The target is the DUF1311 domain-containing protein from Szabonella alba, possibly a single domain of it.

Target sequence: MQAEITLCLEEERARADARLNEVYAEAMTALRAMDAALSPEDRGAEMALRAAQRNWIIFRDTACEAEGYLMRGGSGETMVVVGCQARLTEARIADLEILTETR

Starting nanobody, numbered sequentially along the chain: QVQLQESGGGLVQPGGSLRLSCAASGSTISRYILGWYRQPPGKQREWVATITFFGSTFYADSVKGRFAISRDNAKNTVYLQMNDLKPEDTAVYYCNALWAALGSWGQGTQVTVSS

Here is the predicted structure of the unmutated complex.
């Protein structure tokens, strides 16, 4: 049943979002420490990650909106969008964890 | 583009068991919400079971407690374990992504439950 699956996917997205926020905060802490060890003119790690995350959020939502068009006009569109967002958020968590491991 | 191929069907007596396999190629199954569907003789194709990205499972009421969907990402394969089979489970079984519009249906695998 599509509605039951959609509710499950919304919960999976919410858990992924919460974990992403934790990993992002950890990565930001690591990059601030890296910048603090550099001379002022060589700093930029925190700003690069902040910009990357802002752009990634836009990418996730627009890419998943496009994927949702596969089910345009039906109850399955929301399920596709939410599932896509959960999937991409899990992938982003893995990418950001690389930055937490550099400490 | 992912390609999916079903196998494991056959003739079985009522109460028997079968395990269906859905082997994927061209992409990894971890990118998809996958499910099993069936088409009984002379009837419309109907949903059977679904597994999500994180392994949550959902079943049609007619198969709850008897069927189990699972996946093996290392083998790029989704399974349907069918237990306590009944004559009304007779159908061609298909696997597909949740939004079937992305791909075509395969040939399926025939399951026949009869005495």
């Amino acid at each position: 049943m599509q509605a039951e699956i959609t509710l499950c996917l919304e919960e999976e997205r919410a858990r992924a979002d919460a974990r992403l926020n934790e990993v992002y905060a950890e990565a930001m802490t690591a990059l601030r420490a890296m910048d603090a060890a550099l001379s002022p003119e060589d700093r930029g790690a925190e700003m690069a990650l902040r910009a990357a995350q802002r752009n990634w959020i836009i990418f996730r939502d627009t890419a998943c909106e496009a994927e949702g068009y596969l089910m345009r006009g039906g109850s399955g569109e929301t399920m596709v969008v939410v599932g896509c967002q959960a999937r991409l958020t899990e992938a982003r968590i893995a990418d950001l964890e690389i930055l937490t491991e550099t400490r | 583009q992912v390609q999916l191929q079903e196998s494991g069907g056959g003739l079985v007596q009522p109460g028997g068991s079968l395990r269906l396999s859905c082997a994927a190629s061209g992409s990894t199954i971890s990118r998809y919400i996958l499910g099993w569907y069936r088409q009984p003789p002379g009837k419309q194709r109907e949903w059977v079971a679904t597994i999500t990205f994180f392994g949550s499972t959902f079943y049609a009421d007619s198969v709850k407690g008897r069927f189990a969907i699972s996946r093996d990402n290392a083998k790029n394969t989704v399974y349907l374990q069918m237990n306590d089979l009944k004559p009304e489970d007779t159908a061609v079984y298909y696997c597909n992504a949740l939004w079937a519009a992305l791909g075509s249906w395969g040939q399926g695998t025939q399951v026949t439950v009869s005495s």

Every structure and outcome here comes from prediction, and no affinity has been measured.

## Mutant 1: Arg31→Tyr

Arg31→Tyr, in the nanobody's CDR1, is predicted to weaken binding relative to the starting design. The arginine only grazes the target's Arg87, yet with tyrosine the complex can no longer be placed with confidence. So marginal a contact does little to explain the loss. The starting design remains the baseline.

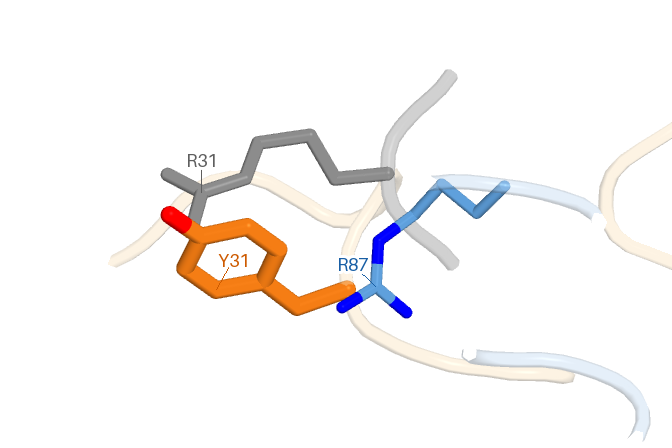
Arg31→Tyr beside the target's Arg87, with the old side chain in gray, the new one in orange and target residues in blue. Each close-up shows one of several predicted models, with close polar atoms joined by dashes; the discussion ignores those that don't recur across predictions.

## Mutant 2: Phe53→Met

With Phe53→Met in CDR2, the modelled interaction gets stronger. The phenylalanine lies against the target's Gly83 and Arg87, while methionine keeps only Gly83. Nearby, the binder's Arg31 settles against Arg87, and its Phe54 picks up the target's Leu9 and Ala86.

There are costs: the binder's Ile33 leaves Leu9, and its Thr52 and Ser56 lose their hydrogen bonds to the target's Glu12. A slimmer, flexible side chain may let its neighbours pack well enough to compensate. This mutant becomes the baseline.

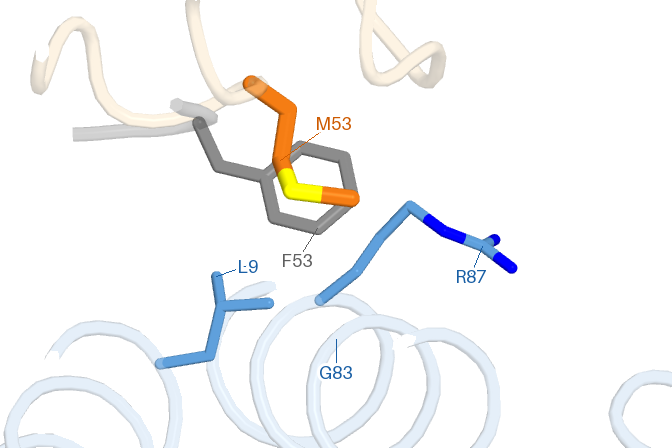
Phe53→Met with the target's Leu9, Gly83 and Arg87.

## Mutant 3: Phe54→Met

The same edit one residue along, Phe54→Met, is predicted to be strongly deleterious. In the baseline, the ring rests on the target's Leu9, Glu12 and Ala86, bridging two helical stretches. With methionine, no reliable pose emerges. Being hydrophobic is apparently not enough here, perhaps because the site needs a flat, rigid surface. Phe54 stays.

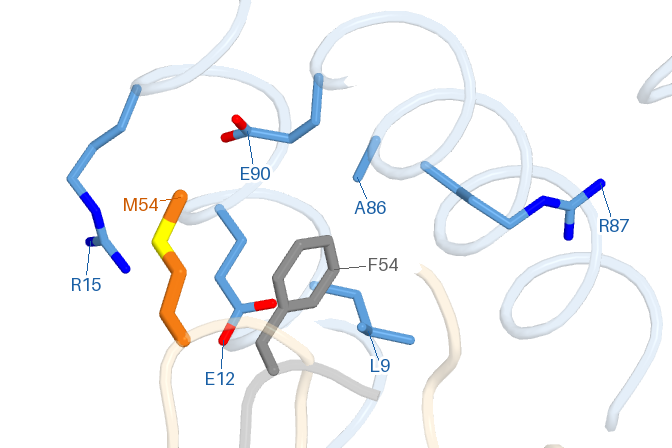
Phe54→Met among target residues including Leu9, Glu12 and Ala86.

## Mutant 4: Leu98→Phe

In CDR3, Leu98→Phe is predicted to be neutral. Leucine sits on the target's Met79 and Val80. The larger ring keeps Met79, gives up Val80 and reaches Gln2, Met71 and Gly76. There seems to be room for it, but the wider reach brings no net gain, and the baseline keeps leucine.

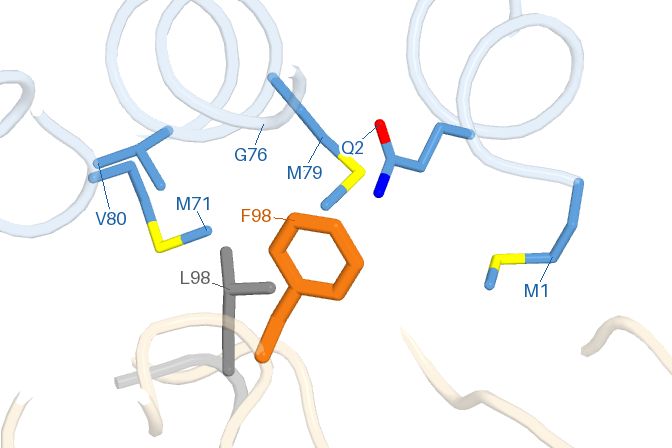
Leu98→Phe with target residues including Gln2, Met71, Gly76, Met79 and Val80.

## Mutant 5: Leu98→Met

Leu98→Met leaves the modelled interaction about as strong as the baseline's. Methionine holds on to the target's Met79 but loses leucine's contact with Val80. Leucine, phenylalanine and methionine all reach Met79, which suggests that this is the more important nonpolar contact. The edit is not carried forward.

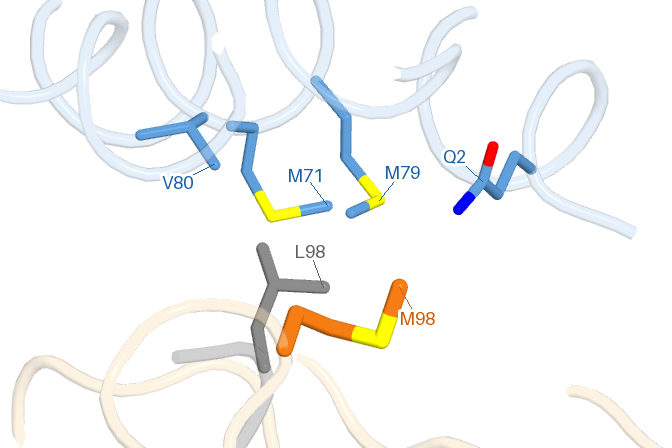
Leu98→Met near the target's Gln2, Met71, Met79 and Val80.

## Mutant 6: Arg31→Lys

By the model, the Arg31→Lys mutant is about as likely to bind as the baseline. Lysine packs against the target's Arg87 just as arginine does. Both are long, flexible and positively charged, so arginine's particular guanidinium group appears dispensable in this pose. The baseline retains Arg31.

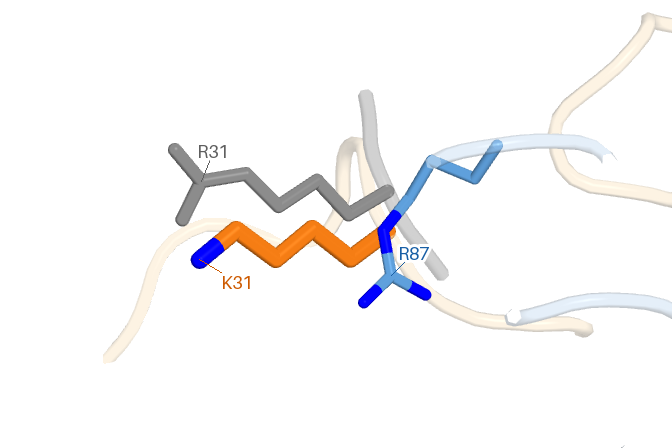
Arg31→Lys next to the target's Arg87.

## Mutant 7: Ser56→Ala

Ser56→Ala, in CDR2, makes no real difference to predicted binding. Either side chain merely brushes the target's Cys8. The serine's hydrogen bond to the target's Glu12 is already absent from this baseline, so removing the hydroxyl probably has little to disrupt. Serine is kept.

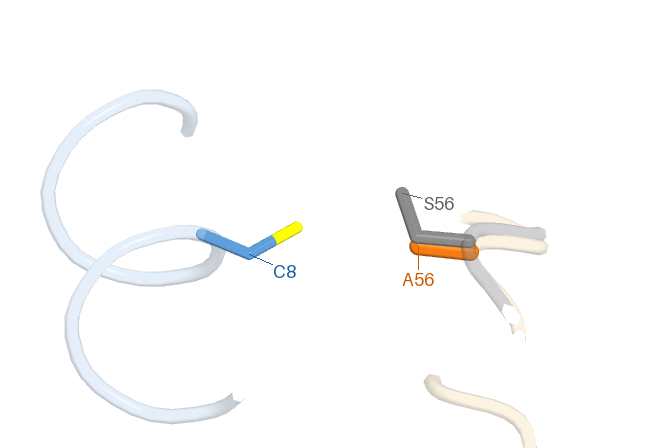
Ser56→Ala beside the target's Cys8.

## Mutant 8: Phe54→Tyr and Leu98→Val

Together, Phe54→Tyr and Leu98→Val are predicted to weaken binding sharply. The baseline uses Phe54 against the target's Leu9, Glu12 and Ala86, and Leu98 against Met79 and Val80. The double mutant adds a hydroxyl at the first site and shortens the side chain at the second, and it has no trustworthy pose. This result alone cannot assign the loss to either edit, and the baseline is unchanged.

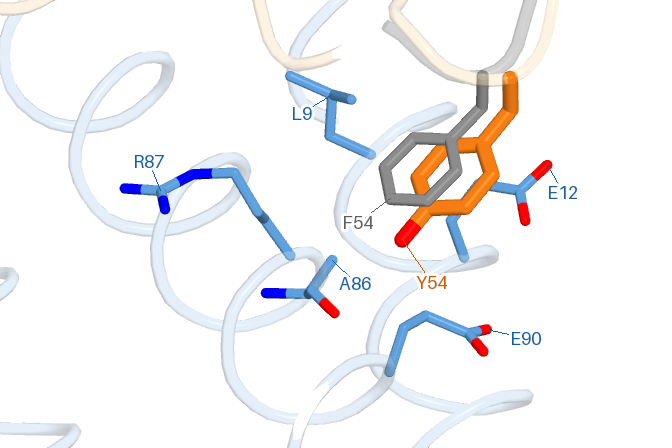
The Phe54→Tyr edit of the pair, with target residues including Leu9, Glu12 and Ala86.

## Mutant 9: Ala101→Ser

The CDR3 edit Ala101→Ser is predicted to be neutral. Alanine just reaches the target's Met71, and serine makes an equally faint contact with Leu70. Both are probably too small to engage this nonpolar patch, so the added hydroxyl matters little. Alanine remains in the baseline.

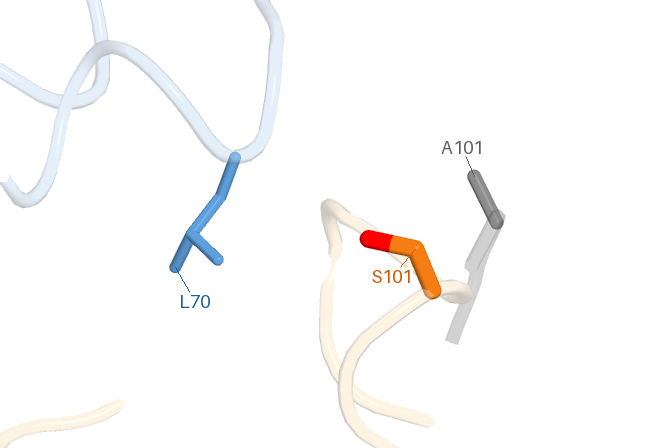
Ala101→Ser near the target's Leu70, with the old binder laid onto the new pose.

## Mutant 10: Phe54→Tyr

With Phe54→Tyr alone, the modelled interaction gets much stronger. Phenylalanine contacts the target's Leu9, Glu12 and Ala86, whereas tyrosine packs against Glu12, Arg15 and Glu90. It hydrogen-bonds to Glu90 and also makes a backbone hydrogen bond with Glu12. A ring with a polar tip plausibly suits these charged residues, lying along their aliphatic stems while offering a donor to a carboxylate.

The whole pose shifts. The binder's Arg31 gains the target's Glu90 and Ala91, and its Tyr32 meets Arg87. Meanwhile, its Thr50, Met53 and Trp99 lose the target's Ile5, Gly83 and Leu70, respectively.

This mutant becomes the baseline. It also points to Leu98→Val, alone or in combination with the tyrosine, as the trouble in mutant 8.

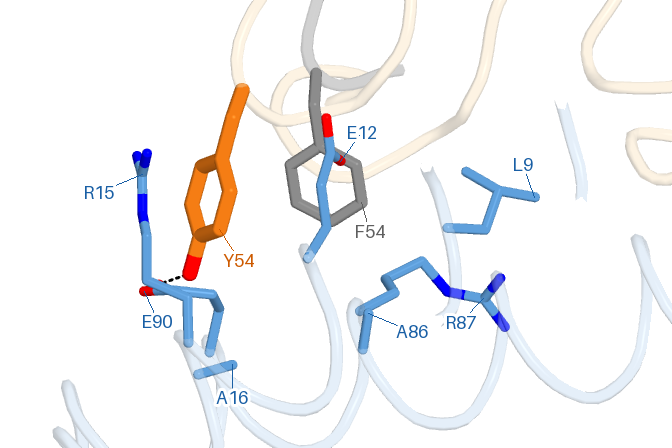
Phe54→Tyr with target residues including Glu12, Arg15 and Glu90.

## Mutant 11: Tyr32→Trp

Tyr32→Trp, in CDR1, neither strengthens nor weakens predicted binding appreciably. Both rings pack against the target's Arg87, and aromatic faces are generally good partners for arginine. The larger indole finds nothing further to touch, and Tyr32 stays.

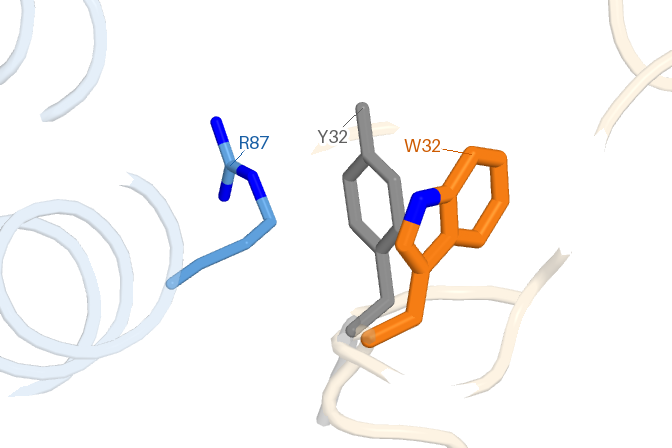
Tyr32→Trp against the target's Arg87.

## Mutant 12: Tyr54→Leu

The Tyr54→Leu mutant is far less likely to bind, by the model. Tyrosine lies against the target's Glu12, Arg15 and Glu90, but with leucine the docking becomes uncertain. Leucine lacks both the ring and a hydroxyl to offer Glu90. As with methionine earlier, an aliphatic side chain seems a poor substitute for an aromatic one, so the baseline stands.

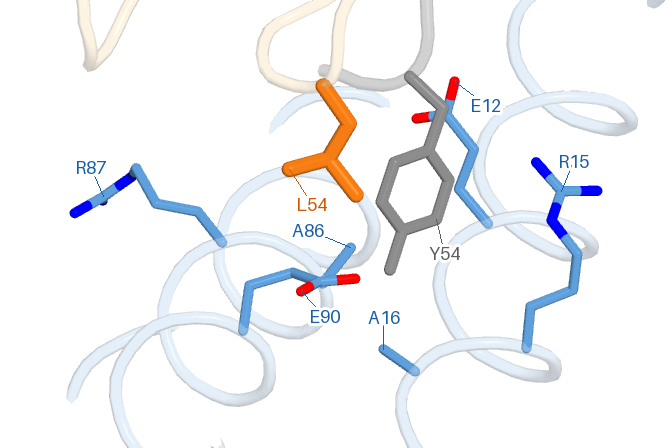
Tyr54→Leu among target residues including Glu12, Arg15 and Glu90.

## Mutant 13: Tyr54→Glu

Tyr54→Glu is predicted to be severely deleterious. Tyrosine's packing and hydrogen bonds give way to a complex with no dependable pose. Glutamate could in principle pair with the target's Arg15, but it removes the ring and would put a negative charge near Glu12 and Glu90. Repulsion may therefore compound the loss of shape. Tyr54 is retained.

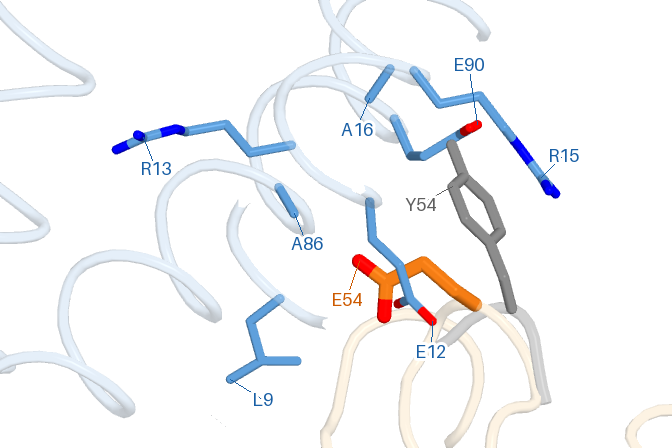
Tyr54→Glu, with the variant laid onto the earlier design's pose, near target residues including Glu12, Arg15 and Glu90.

## Mutant 14: Arg31→Gln and Phe58→Tyr

When Arg31→Gln is combined with Phe58→Tyr, the modelled interaction gets much weaker. In the baseline, Arg31 lies along the target's Arg87, Glu90 and Ala91, while Phe58 in CDR2 covers Glu4, Ile5 and Cys8. The mutant cannot be confidently positioned. Losing a positive charge near Glu90 could hurt, as could adding a hydroxyl to a snugly packed ring, but the effects cannot be separated. Neither edit is kept.

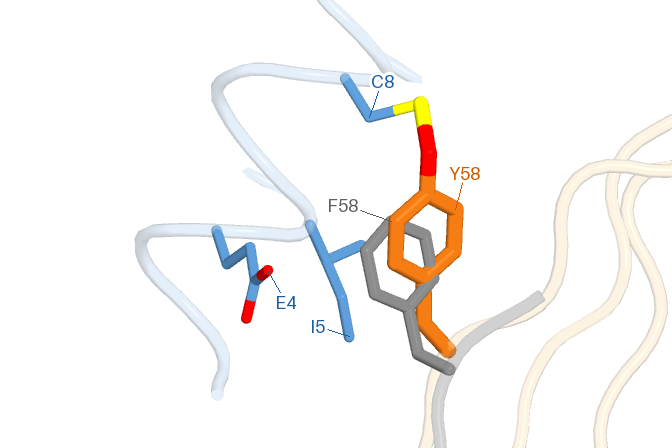
The Phe58→Tyr edit of the pair, with the target's Glu4, Ile5 and Cys8.

## Mutant 15: Arg31→Asn

Arg31→Asn is predicted to weaken binding. The shorter, uncharged asparagine still touches the target's Arg87 but loses Glu90 and Ala91. A new contact between the binder's Leu102 and the target's Leu70 does not make up the difference. Taken with the earlier tyrosine and lysine results, this suggests a preference for a long, positive side chain, although length and charge are not tested separately. Arg31 stays.

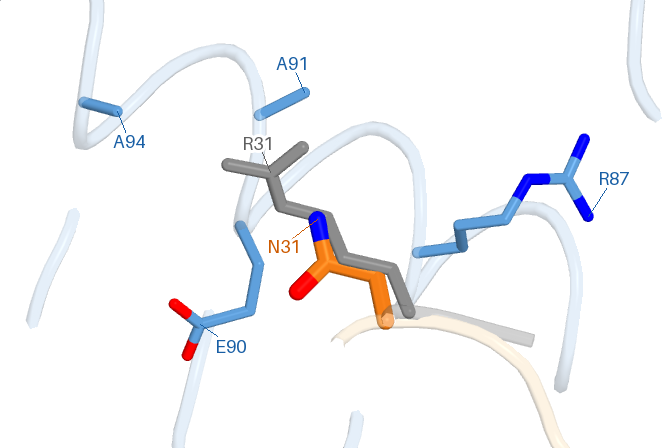
Arg31→Asn with the target's Arg87, Glu90, Ala91 and Ala94.

## Mutant 16: Ser56→Asn and Ala101→Val

Carrying both Ser56→Asn and Ala101→Val, the nanobody is more likely to bind, by the model. Ser56 only skims the target's Cys8 and Glu12, whereas asparagine packs against Cys8 and hydrogen-bonds to Glu12. Likewise, Ala101 hardly reaches the target's Glu67 and Leu70, while valine packs against both and against Val80.

Each edit appears to fill a gap with suitable chemistry: an amide beside a carboxylate, and methyl groups on a mostly nonpolar patch. Neither is tested alone, so the gain belongs to the pair, and both enter the baseline.

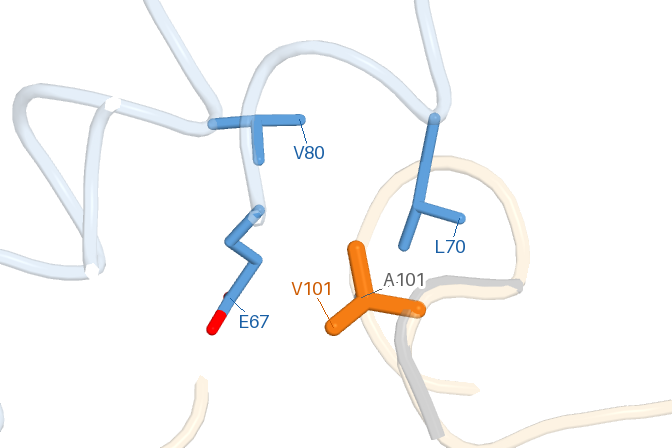
The Ala101→Val edit of the pair, with the target's Glu67, Leu70 and Val80.

## Mutant 17: Thr52→Leu

Thr52→Leu, in CDR2, is predicted to weaken binding greatly. In this baseline, threonine packs against the target's Leu9 and Glu12 and once again hydrogen-bonds to Glu12. Leucine keeps the packing and adds Cys8, but its side chain cannot make that bond.

The binder's Asn56 also loses its hydrogen bond to Glu12, and its Val101 comes off the target's Val80. A new backbone hydrogen bond between the binder's Met53 and Glu12 does not compensate. The likely reading is that nonpolar bulk here disturbs the polar network around that glutamate, and the edit is dropped.

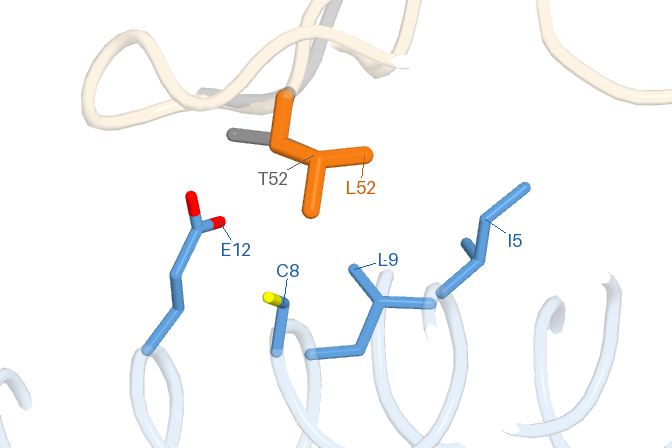
Thr52→Leu with the target's Ile5, Cys8, Leu9 and Glu12.

## The resulting design

The best design is mutant 16, which carries Phe53→Met, Phe54→Tyr, Ser56→Asn and Ala101→Val. Its interface is modelled with confidence, and it is predicted to bind much more strongly than the starting nanobody.

Final sequence: QVQLQESGGGLVQPGGSLRLSCAASGSTISRYILGWYRQPPGKQREWVATITMYGNTFYADSVKGRFAISRDNAKNTVYLQMNDLKPEDTAVYYCNALWAVLGSWGQGTQVTVSS

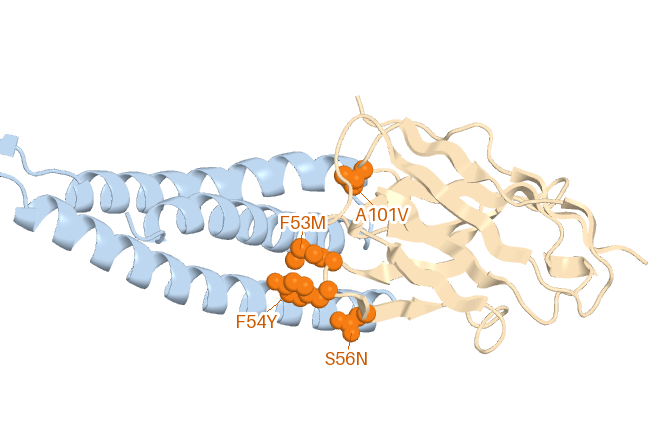
The whole final complex, with the target in pale blue, the binder in pale orange and the side chains that differ from the start as orange spheres.

## What this target wants

The predictions favor a binder that engages the target's helical face around Glu12 and Glu90, chiefly through CDR2. Binder position 54 needs an aromatic ring, preferably tyrosine, which hydrogen-bonds with both glutamates. Thr52 and Asn56 provide compact polar partners for Glu12. Position 53 does better with methionine than phenylalanine, and ends up against the target's Ala86 and Glu90.

In CDR1, the predictions favor a long, positive side chain at 31, near the target's Arg87 and Glu90, and accept tyrosine or tryptophan at 32. Elsewhere, the binder's contribution is largely nonpolar. Phe58 covers the target's Glu4, Ile5 and Cys8. Leucine, methionine or phenylalanine at 98 reaches Met79, and Val101, supported only together with Asn56, meets Leu70 and Val80.

The predictions argue against aliphatic or acidic residues at 54, leucine at 52, and tyrosine or asparagine at 31. Valine at 98 is suspect, while glutamine at 31 and tyrosine at 58 are disfavored as a pair. Simply touching more of the target is no guarantee of stronger predicted binding, especially if it costs hydrogen bonds to Glu12.